# Antibody mutations against a YheE family protein

The target is a YheE family protein from Bacillales: MFENFEIKPLFEDQVHERHQFELNFQGDTYQGVFHDGEINWFHPQPHKELEEEELQAVETEVHKLMGNHLEQ

The starting antibody Fv, with each chain numbered sequentially, is: VH: QVQLVQSGAEVKKPGASVKVSCKASGYTFTKAWMHWVRQAPGQGLEWMGYITHDGRNTNYHQNFKDRVTMTRDTSISTAYMELSRLRSDDTAVYYCARLGIEDEDTNGKNPWGQGTTVTVSS VL: DIVMSQSPSSLSASVGDRVTITCKSSQSLRYGDVSSIFLAWYQQKPGKSPKLLIHWASYRASGVPDRFSGSGSGTDFTLTISSLQPEDFATYYCQQSYDSPTFGQGTKLEIK

Computed backbone of the complex, before any changes:
């Protein structure tokens, strides 16, 4: 279901709370920025492609994975 | 330094195809989604589509969906955009670009190629 | 597509002037209550490719002088140049990434 989750490096001259990420879900690739506890999706928008249950699962997984990354 | 270098200018007749290349240096090609944007003479910027860095997804604007193909060759760090069934109103400068997000490879640098002029005339 | 409408289409100004360029989207660049960050500003000089100035509505790209600032959210966005320099005469575009990317029609800034 979830195949890849990548956190792209952030450049150091920006506010350090921003994390770019990418994930694959059901053969489609999505990307966004995690900032101040919020997910900001760039095109393509998961809410336009996924059913409500799938959307909730994707966003829950991003929060979990980002939470684990940020504790390191 | 990050640099996107595109192939040279092309002159084509209506009905032909053109394939524009975009070679990346100064960052890992497999980490960047590549967008293609064109600009007709004296006009604004028009988004054509993207290909993801792993090649799993392409996404084309509806205006080009039937005529455009975007590909990549990681062995030479190069992306391609091919536009078929050319018309005179396809005359434009075609850019490859990373849009909307900076990352460590493109930090502070211009994320656009230099542009490729394609002229379509009888 | 989301239409990005820039205003003005052109303006003439002198070195040292403060100028403001606005960009309005045909629909909100947000989903739910989450703040929108899907807006960028580009500068383009004749014969050159666009150059990123501002991303995420208000964050200057690295190496961009601090006289450039961006603001706005939702549907209304602004680029401000606080004190024009000779090198700032160019065309400026806004661009959204919330949906299929679209650009404003451009604002041409000319020397008076």
């Amino acid at each position: 279901m979830f195949e890849n989750f990548e956190i792209k490096p952030l450049f150091e001259d920006q506010v350090h709370e921003r994390h770019q990420f990418e994930l694959n879900f059901q053969g489609d690739t999505y990307q966004g920025v995690f900032h101040d506890g919020e997910i900001n999706w760039f095109h393509p928008q998961p809410h336009k492609e996924l059913e409500e249950e799938e959307l909730q699962a994707v966003e829950t997984e991003v929060h979990k994975l980002m939470g684990n990354h940020l504790e390191q | 330094q990050v640099q996107l270098v595109q192939s040279g200018a092309e002159v084509k007749k209506p009905g032909a195809s053109v394939k524009v290349s975009c070679k990346a240096s100064g960052y890992t090609f497999t980490k960047a989604w590549m967008h293609w944007v064109r600009q007709a003479p004296g006009q604004g910027l028009e988004w054509m589509g993207y290909i993801t860095h792993d090649g799993r997804n392409t996404n084309y604007h509806q205006n080009f969906k039937d005529r455009v193909t975007m590909t990549r060759d990681t062995s030479i760090s190069t992306a391609y955009m091919e536009l078929s069934r050319l018309r005179s109103d396809d005359t434009a400068v075609y850019y490859c670009a990373r849009l909307g997000i900076e990352d460590e490879d493109t930090n502070g640098k211009n994320p656009w190629g230099q542009g490729t002029t394609v002229t379509v005339s009888s | 597509d989301i239409v990005m409408s820039q205003s003005p289409s052109s303006l003439s100004a002198s070195v040292g002037d403060r100028v403001t360029i606005t960009c309005k989207s045909s629909q909100s660049l947000r989903y739910g209550d989450v703040s929108s960050i899907f807006l960028a500003w580009y500068q383009q000089k004749p014969g050159k490719s666009p150059k990123l100035l501002i991303h995420w509505a208000s964050y200057r790209a690295s190496g961009v002088p601090d006289r450039f600032s961006g603001s706005g959210s939702g549907t209304d966005f602004t680029l401000t140049i606080s004190s024009l320099q000779p090198e700032d005469f160019a065309t400026y575009y806004c661009q959204q990434s919330y949906d299929s990317p679209t650009f404003g029609q451009g604002t041409k800034l000319e020397i008076k």

All structures and binding outcomes here are computed predictions, and none is a measurement.

## H:R56G

The CDR-H2 mutation H:R56G leaves the score essentially unchanged (H: and L: mark the heavy and light chains; target residues have no prefix). Glycine gives up a salt bridge to E3, and H:H53 stops packing against E22. Both contacts appear dispensable, but the parent sequence, the best design so far, is retained.

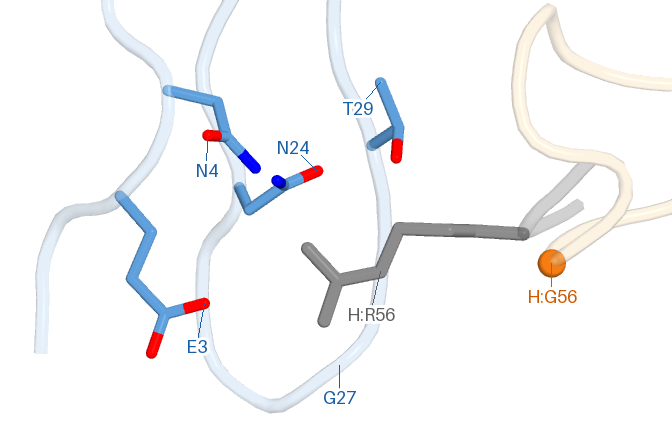
H:R56G, with the old side chain gray, the new one orange, and target residues including E3 and N4 blue. Here and below, any dashes link polar atoms that lie close in one sampled model; some don't hold up in repeat predictions, and the text doesn't count them.

## H:N57L and L:Y98Q

Combining H:N57L with L:Y98Q gives an inferior score. In the parent, H:N57 hydrogen-bonds to T29, which a leucine side chain cannot do, while L:Y98 lies against Q45 and hydrogen-bonds to H47. The mutant cannot be placed reliably, so its contacts are unknown.

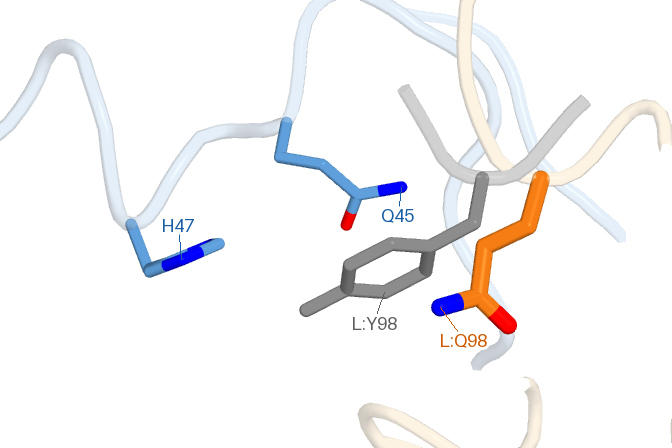
L:Y98Q beside target Q45 and H47.

## L:Y31I and L:S100N

The mutant carrying L:Y31I and L:S100N is inferior by the score. Originally, the CDR-L1 tyrosine rests on helical H47, and the L:S100 backbone bonds to H43. The new binding geometry is uncertain, and either mutation could be responsible.

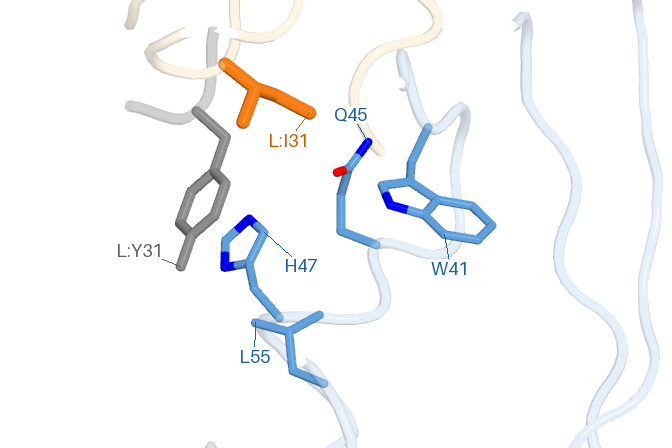
L:Y31I overlaid on the parent pose, near target W41, Q45 and H47.

## H:N107G

With H:N107G in CDR-H3, the score stays about level. Neither residue touches the target steadily, which may explain the tolerance, although H:I101 loses contact with Q20.

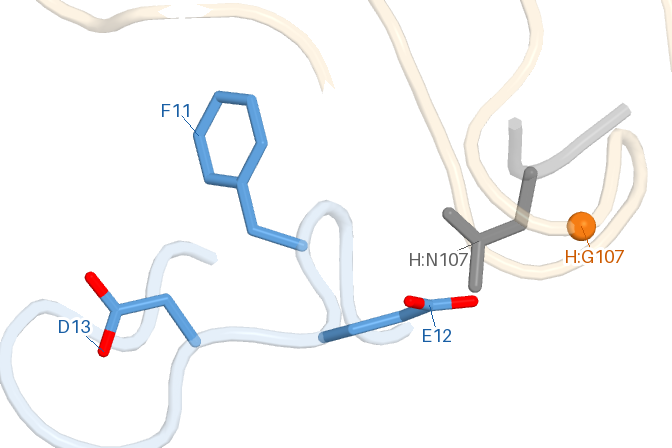
H:N107G with target F11, E12 and D13.

## L:S36I and L:Y59E

Together, L:S36I and L:Y59E are superior by the score, and both enter the parent sequence. Where serine had no steady contact, isoleucine covers the strand residues V33 and N40 and bonds to N40 through its backbone. Glutamate replaces tyrosine's packing against R18 with a salt bridge. Nearby, the L:S35 backbone gains a hydrogen bond to E38. Added burial and charge pairing may both contribute.

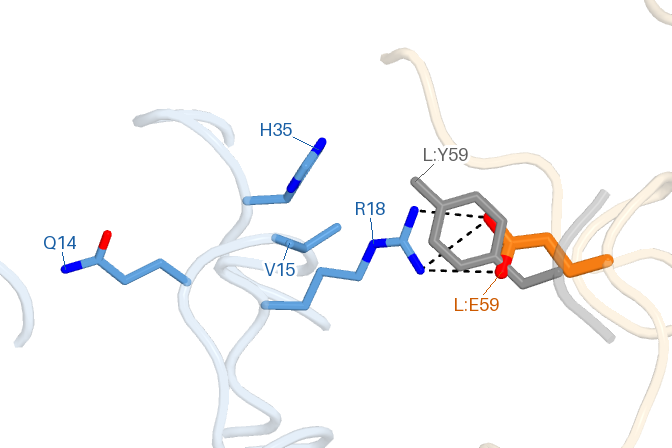
L:Y59E with target R18 and H35.

## H:D103E and L:S97N

The pair H:D103E and L:S97N earns a superior score and is carried forward. The longer acid keeps the K8 salt bridge but leaves L10, while asparagine preserves serine's backbone bond to H43. These contacts do not explain the gain. It may be indirect, since L:S35 now bonds to N40 and L:W56 reaches F11.

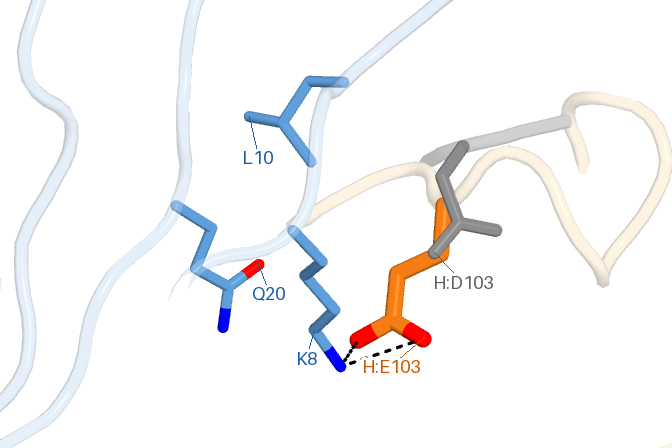
H:D103E near target K8, L10 and Q20.

## H:W33Y and H:N57S

Introducing H:W33Y and H:N57S makes the design far inferior by the score. The CDR-H1 tryptophan hydrogen-bonds to E22 and spans T29, Q31 and P44; the asparagine bonds to G27 and T29. Smaller side chains may fall short of these partners, though no dependable pose is available to confirm this.

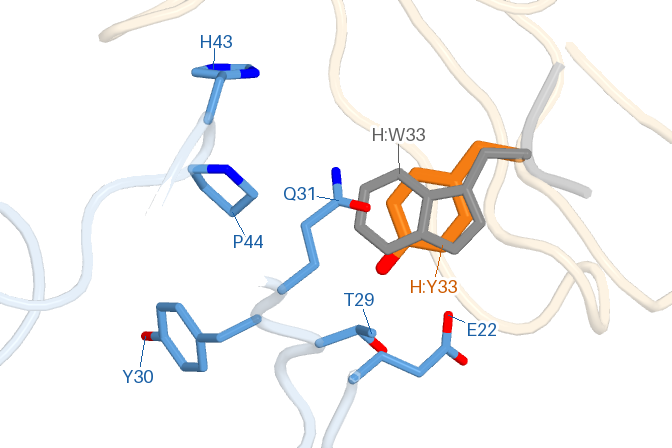
H:W33Y overlaid on the parent pose, among target E22, T29, Q31 and P44.

## H:E102F and L:Y31E

H:E102F with L:Y31E is markedly inferior by the score. Phenylalanine keeps the F11 contact and adds V33, but L:E31 only grazes H47, and H:E103 loses its K8 salt bridge. Removing the aromatic ring from H47 is a plausible cost, although the mutations are not separated.

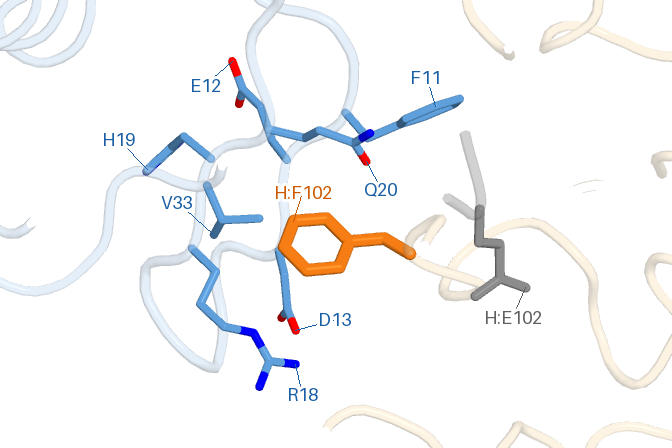
H:E102F with target F11, R18 and V33.

## H:N57S and L:W56P

An inferior score follows from H:N57S plus L:W56P. Serine loses asparagine's hydrogen bonds to G27 and T29. In CDR-L2, tryptophan covers L10, F11, R18 and V33, whereas proline scarcely reaches R18. Either the polar loss or the lost packing could account for the decline.

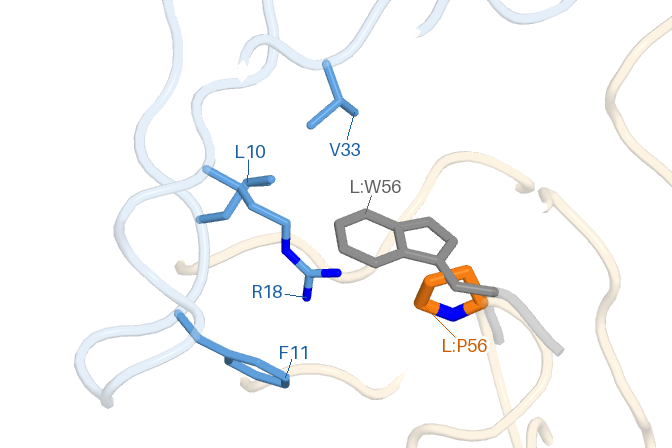
L:W56P facing target L10, F11, R18 and V33.

## H:Y50H and L:W56D

The H:Y50H, L:W56D mutant is far inferior by the score. It shrinks the ring that lies against H43 and replaces tryptophan with a small charged group beside largely hydrophobic partners. Poorer packing is a reasonable inference, but the modelled complex is too uncertain to show it.

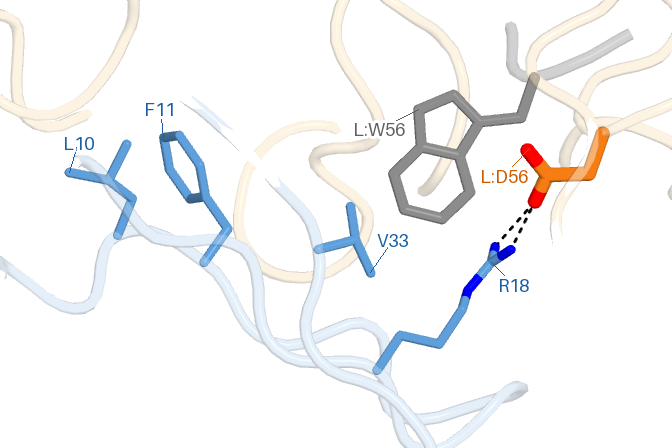
L:W56D facing target L10, F11, R18 and V33.

## H:E102P

On its own, H:E102P is superior by the score and joins the parent sequence. Glutamate leans on F11; proline instead meets L10 and forms a backbone-to-backbone hydrogen bond with F11, which H:N107 now also touches. Proline may hold CDR-H3 in a shape suited to this target loop. The H:E103 salt bridge to K8 disappears, but so do two like-charge approaches, H:R98 to K8 and H:E104 to E12.

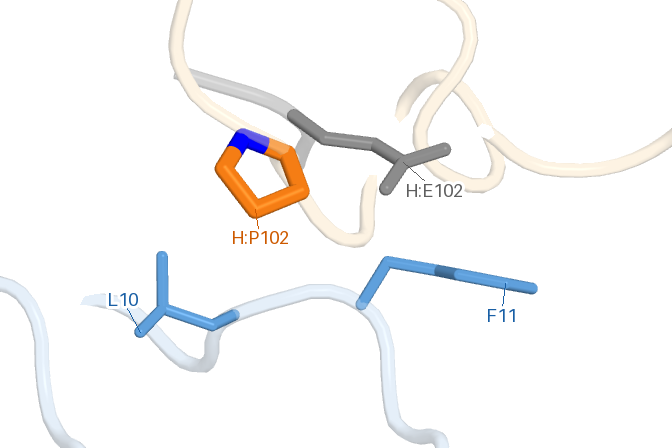
H:E102P beside target L10 and F11.

## L:N97S

Restoring serine through L:N97S proves inferior by the score. The backbone bond to H43 survives, yet H:P102 releases L10 and F11, and H:N107 leaves F11. This single change shows a predicted preference for asparagine, perhaps because it indirectly supports CDR-H3.

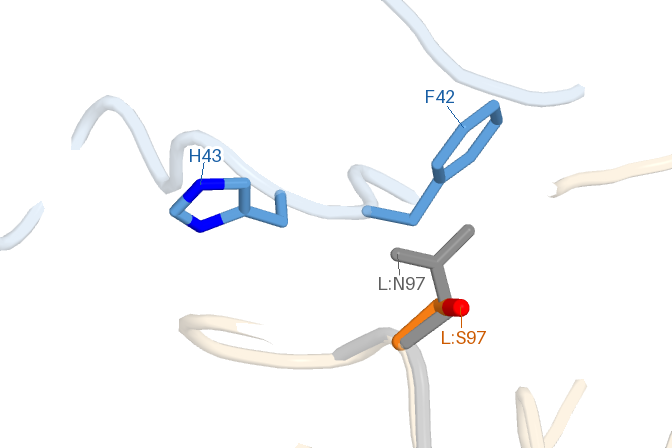
L:N97S beside target F42 and H43.

## L:D99S

By the score, L:D99S is greatly inferior. The CDR-L3 aspartate lies against helical K48 and forms a salt bridge that neutral serine cannot supply. The mutant has no well-defined placement, suggesting that this charge pair helps anchor the antibody.

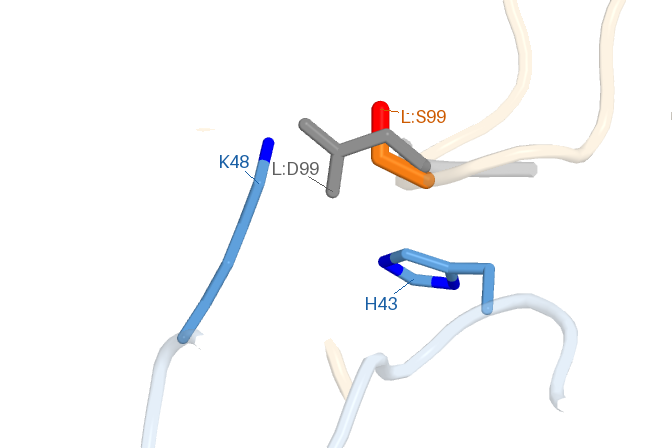
L:D99S overlaid on the parent pose, near target H43 and K48.

## H:E103I and L:D99Y

Pairing H:E103I with L:D99Y yields a far inferior score. H:E103 only brushes F11 in the parent, whereas L:D99 pairs with K48. The new contacts cannot be assigned, but loss of that charge would fit both the serine and tyrosine results.

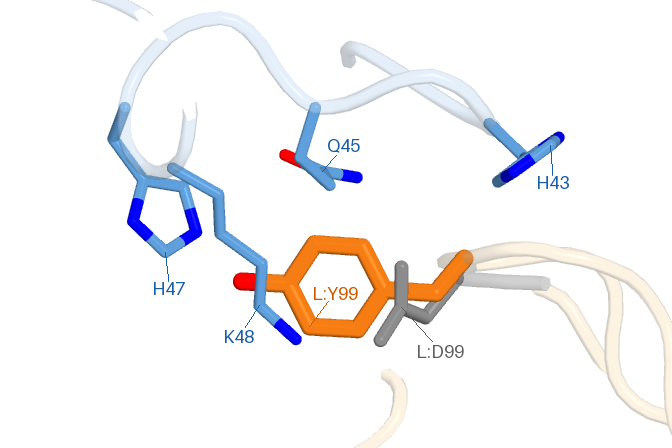
L:D99Y overlaid on the parent pose, near target H43, H47 and K48.

## H:H53N and H:E104W

The combination of H:H53N and H:E104W is sharply inferior by the score. Histidine both touches and hydrogen-bonds to E22, and glutamate rests against P9. The shorter asparagine may miss its partner, or tryptophan may crowd the loop; without a trustworthy pose, the cause remains open.

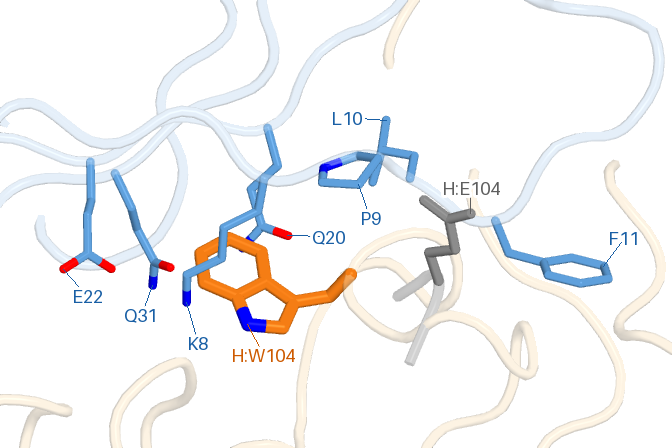
H:E104W overlaid on the parent pose, near target P9, L10 and F11.

## H:E104W and L:E59D

When H:E104W accompanies L:E59D, the mutant is inferior by the score. Aspartate preserves the R18 salt bridge. Tryptophan trades P9 for F11, while H:P102 and H:N107 lose their contacts with that loop. Its bulk may disturb CDR-H3, though the shorter acid could also contribute.

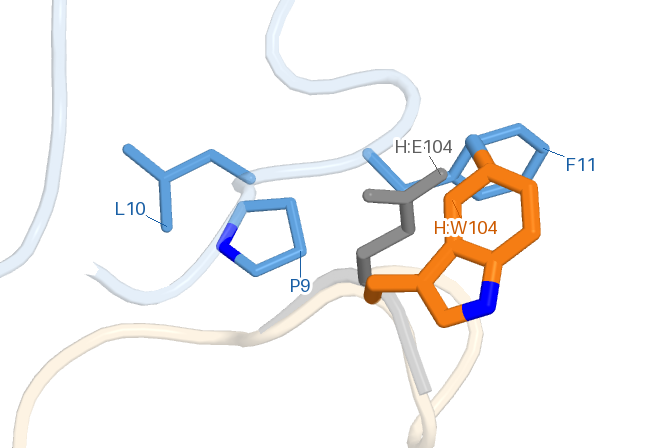
H:E104W beside target P9, L10 and F11.

## H:E103D and H:N107G

H:E103D and H:N107G together score about the same as the parent sequence, which is retained. Aspartate regains K8 and L10, and H:E104 bonds to the L10 backbone. Meanwhile, glycine loses F11, and H:P102 releases L10 and F11. CDR-H3 apparently exchanges one set of contacts for a comparable one.

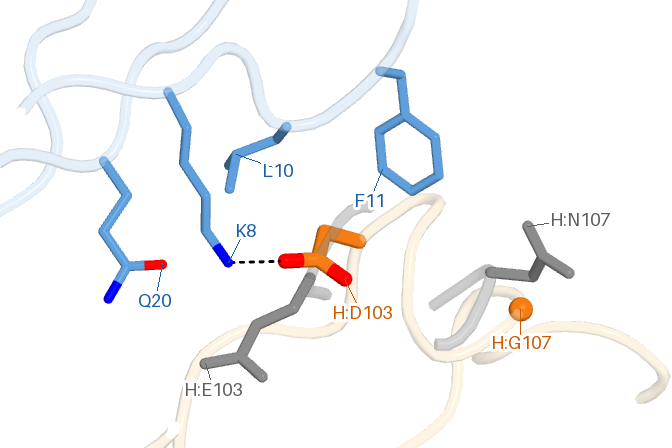
H:E103D and H:N107G with target K8, L10 and F11.

## L:Y98L

The single mutation L:Y98L is far inferior by the score. Tyrosine bonds to H43 and Q45 through its backbone, lies along Q45 and hydrogen-bonds to H47. As with the earlier glutamine mutant, no reliable complex emerges. The aromatic ring and its distant hydroxyl probably provide a fit that neither replacement reproduces.

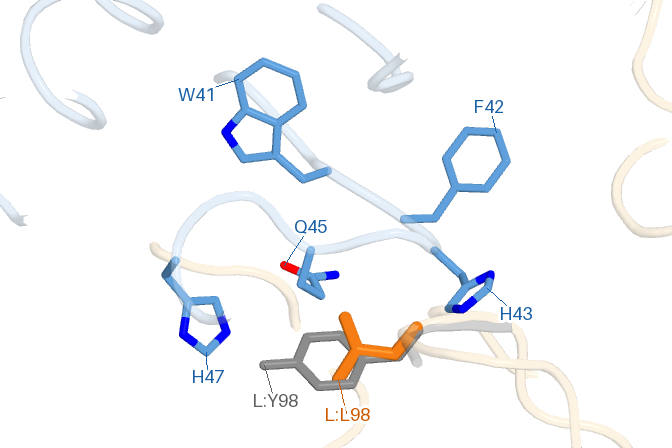
L:Y98L overlaid on the parent pose, near target H43, Q45 and H47.

## The resulting design and the target's preferences

The best design, far superior to the start by the score, carries H:E102P, H:D103E, L:S36I, L:Y59E and L:S97N: VH: QVQLVQSGAEVKKPGASVKVSCKASGYTFTKAWMHWVRQAPGQGLEWMGYITHDGRNTNYHQNFKDRVTMTRDTSISTAYMELSRLRSDDTAVYYCARLGIPEEDTNGKNPWGQGTTVTVSS VL: DIVMSQSPSSLSASVGDRVTITCKSSQSLRYGDVSIIFLAWYQQKPGKSPKLLIHWASERASGVPDRFSGSGSGTDFTLTISSLQPEDFATYYCQQNYDSPTFGQGTKLEIK

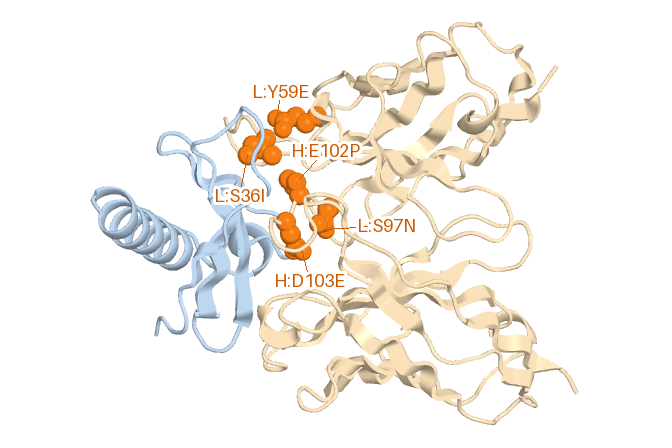
The final complex, with the target pale blue, the antibody pale orange and changed side chains as orange spheres.

Its interface is predicted with moderate confidence. Along target H43 to K48, the predictions most clearly favor the aromatic hydrogen-bonding side chain of L:Y98 and the acid of L:D99. Single mutations also support the polar amide of L:N97 and the rigid H:P102 beside L10 and F11.

Evidence from paired mutations is less specific. It favors aromatic residues at H:W33, H:Y50, L:Y31 and L:W56, hydrogen-bonding groups at H:H53 and H:N57 facing E22 and T29, a hydrophobic L:I36 over V33, and an acidic L:E59 opposite R18.

H:R56 and H:N107 tolerate glycine in the backgrounds tested. The predictions disfavor removing the charge opposite K48, replacing the contacting aromatics with smaller side chains and, less certainly, placing a bulky ring at H:E104.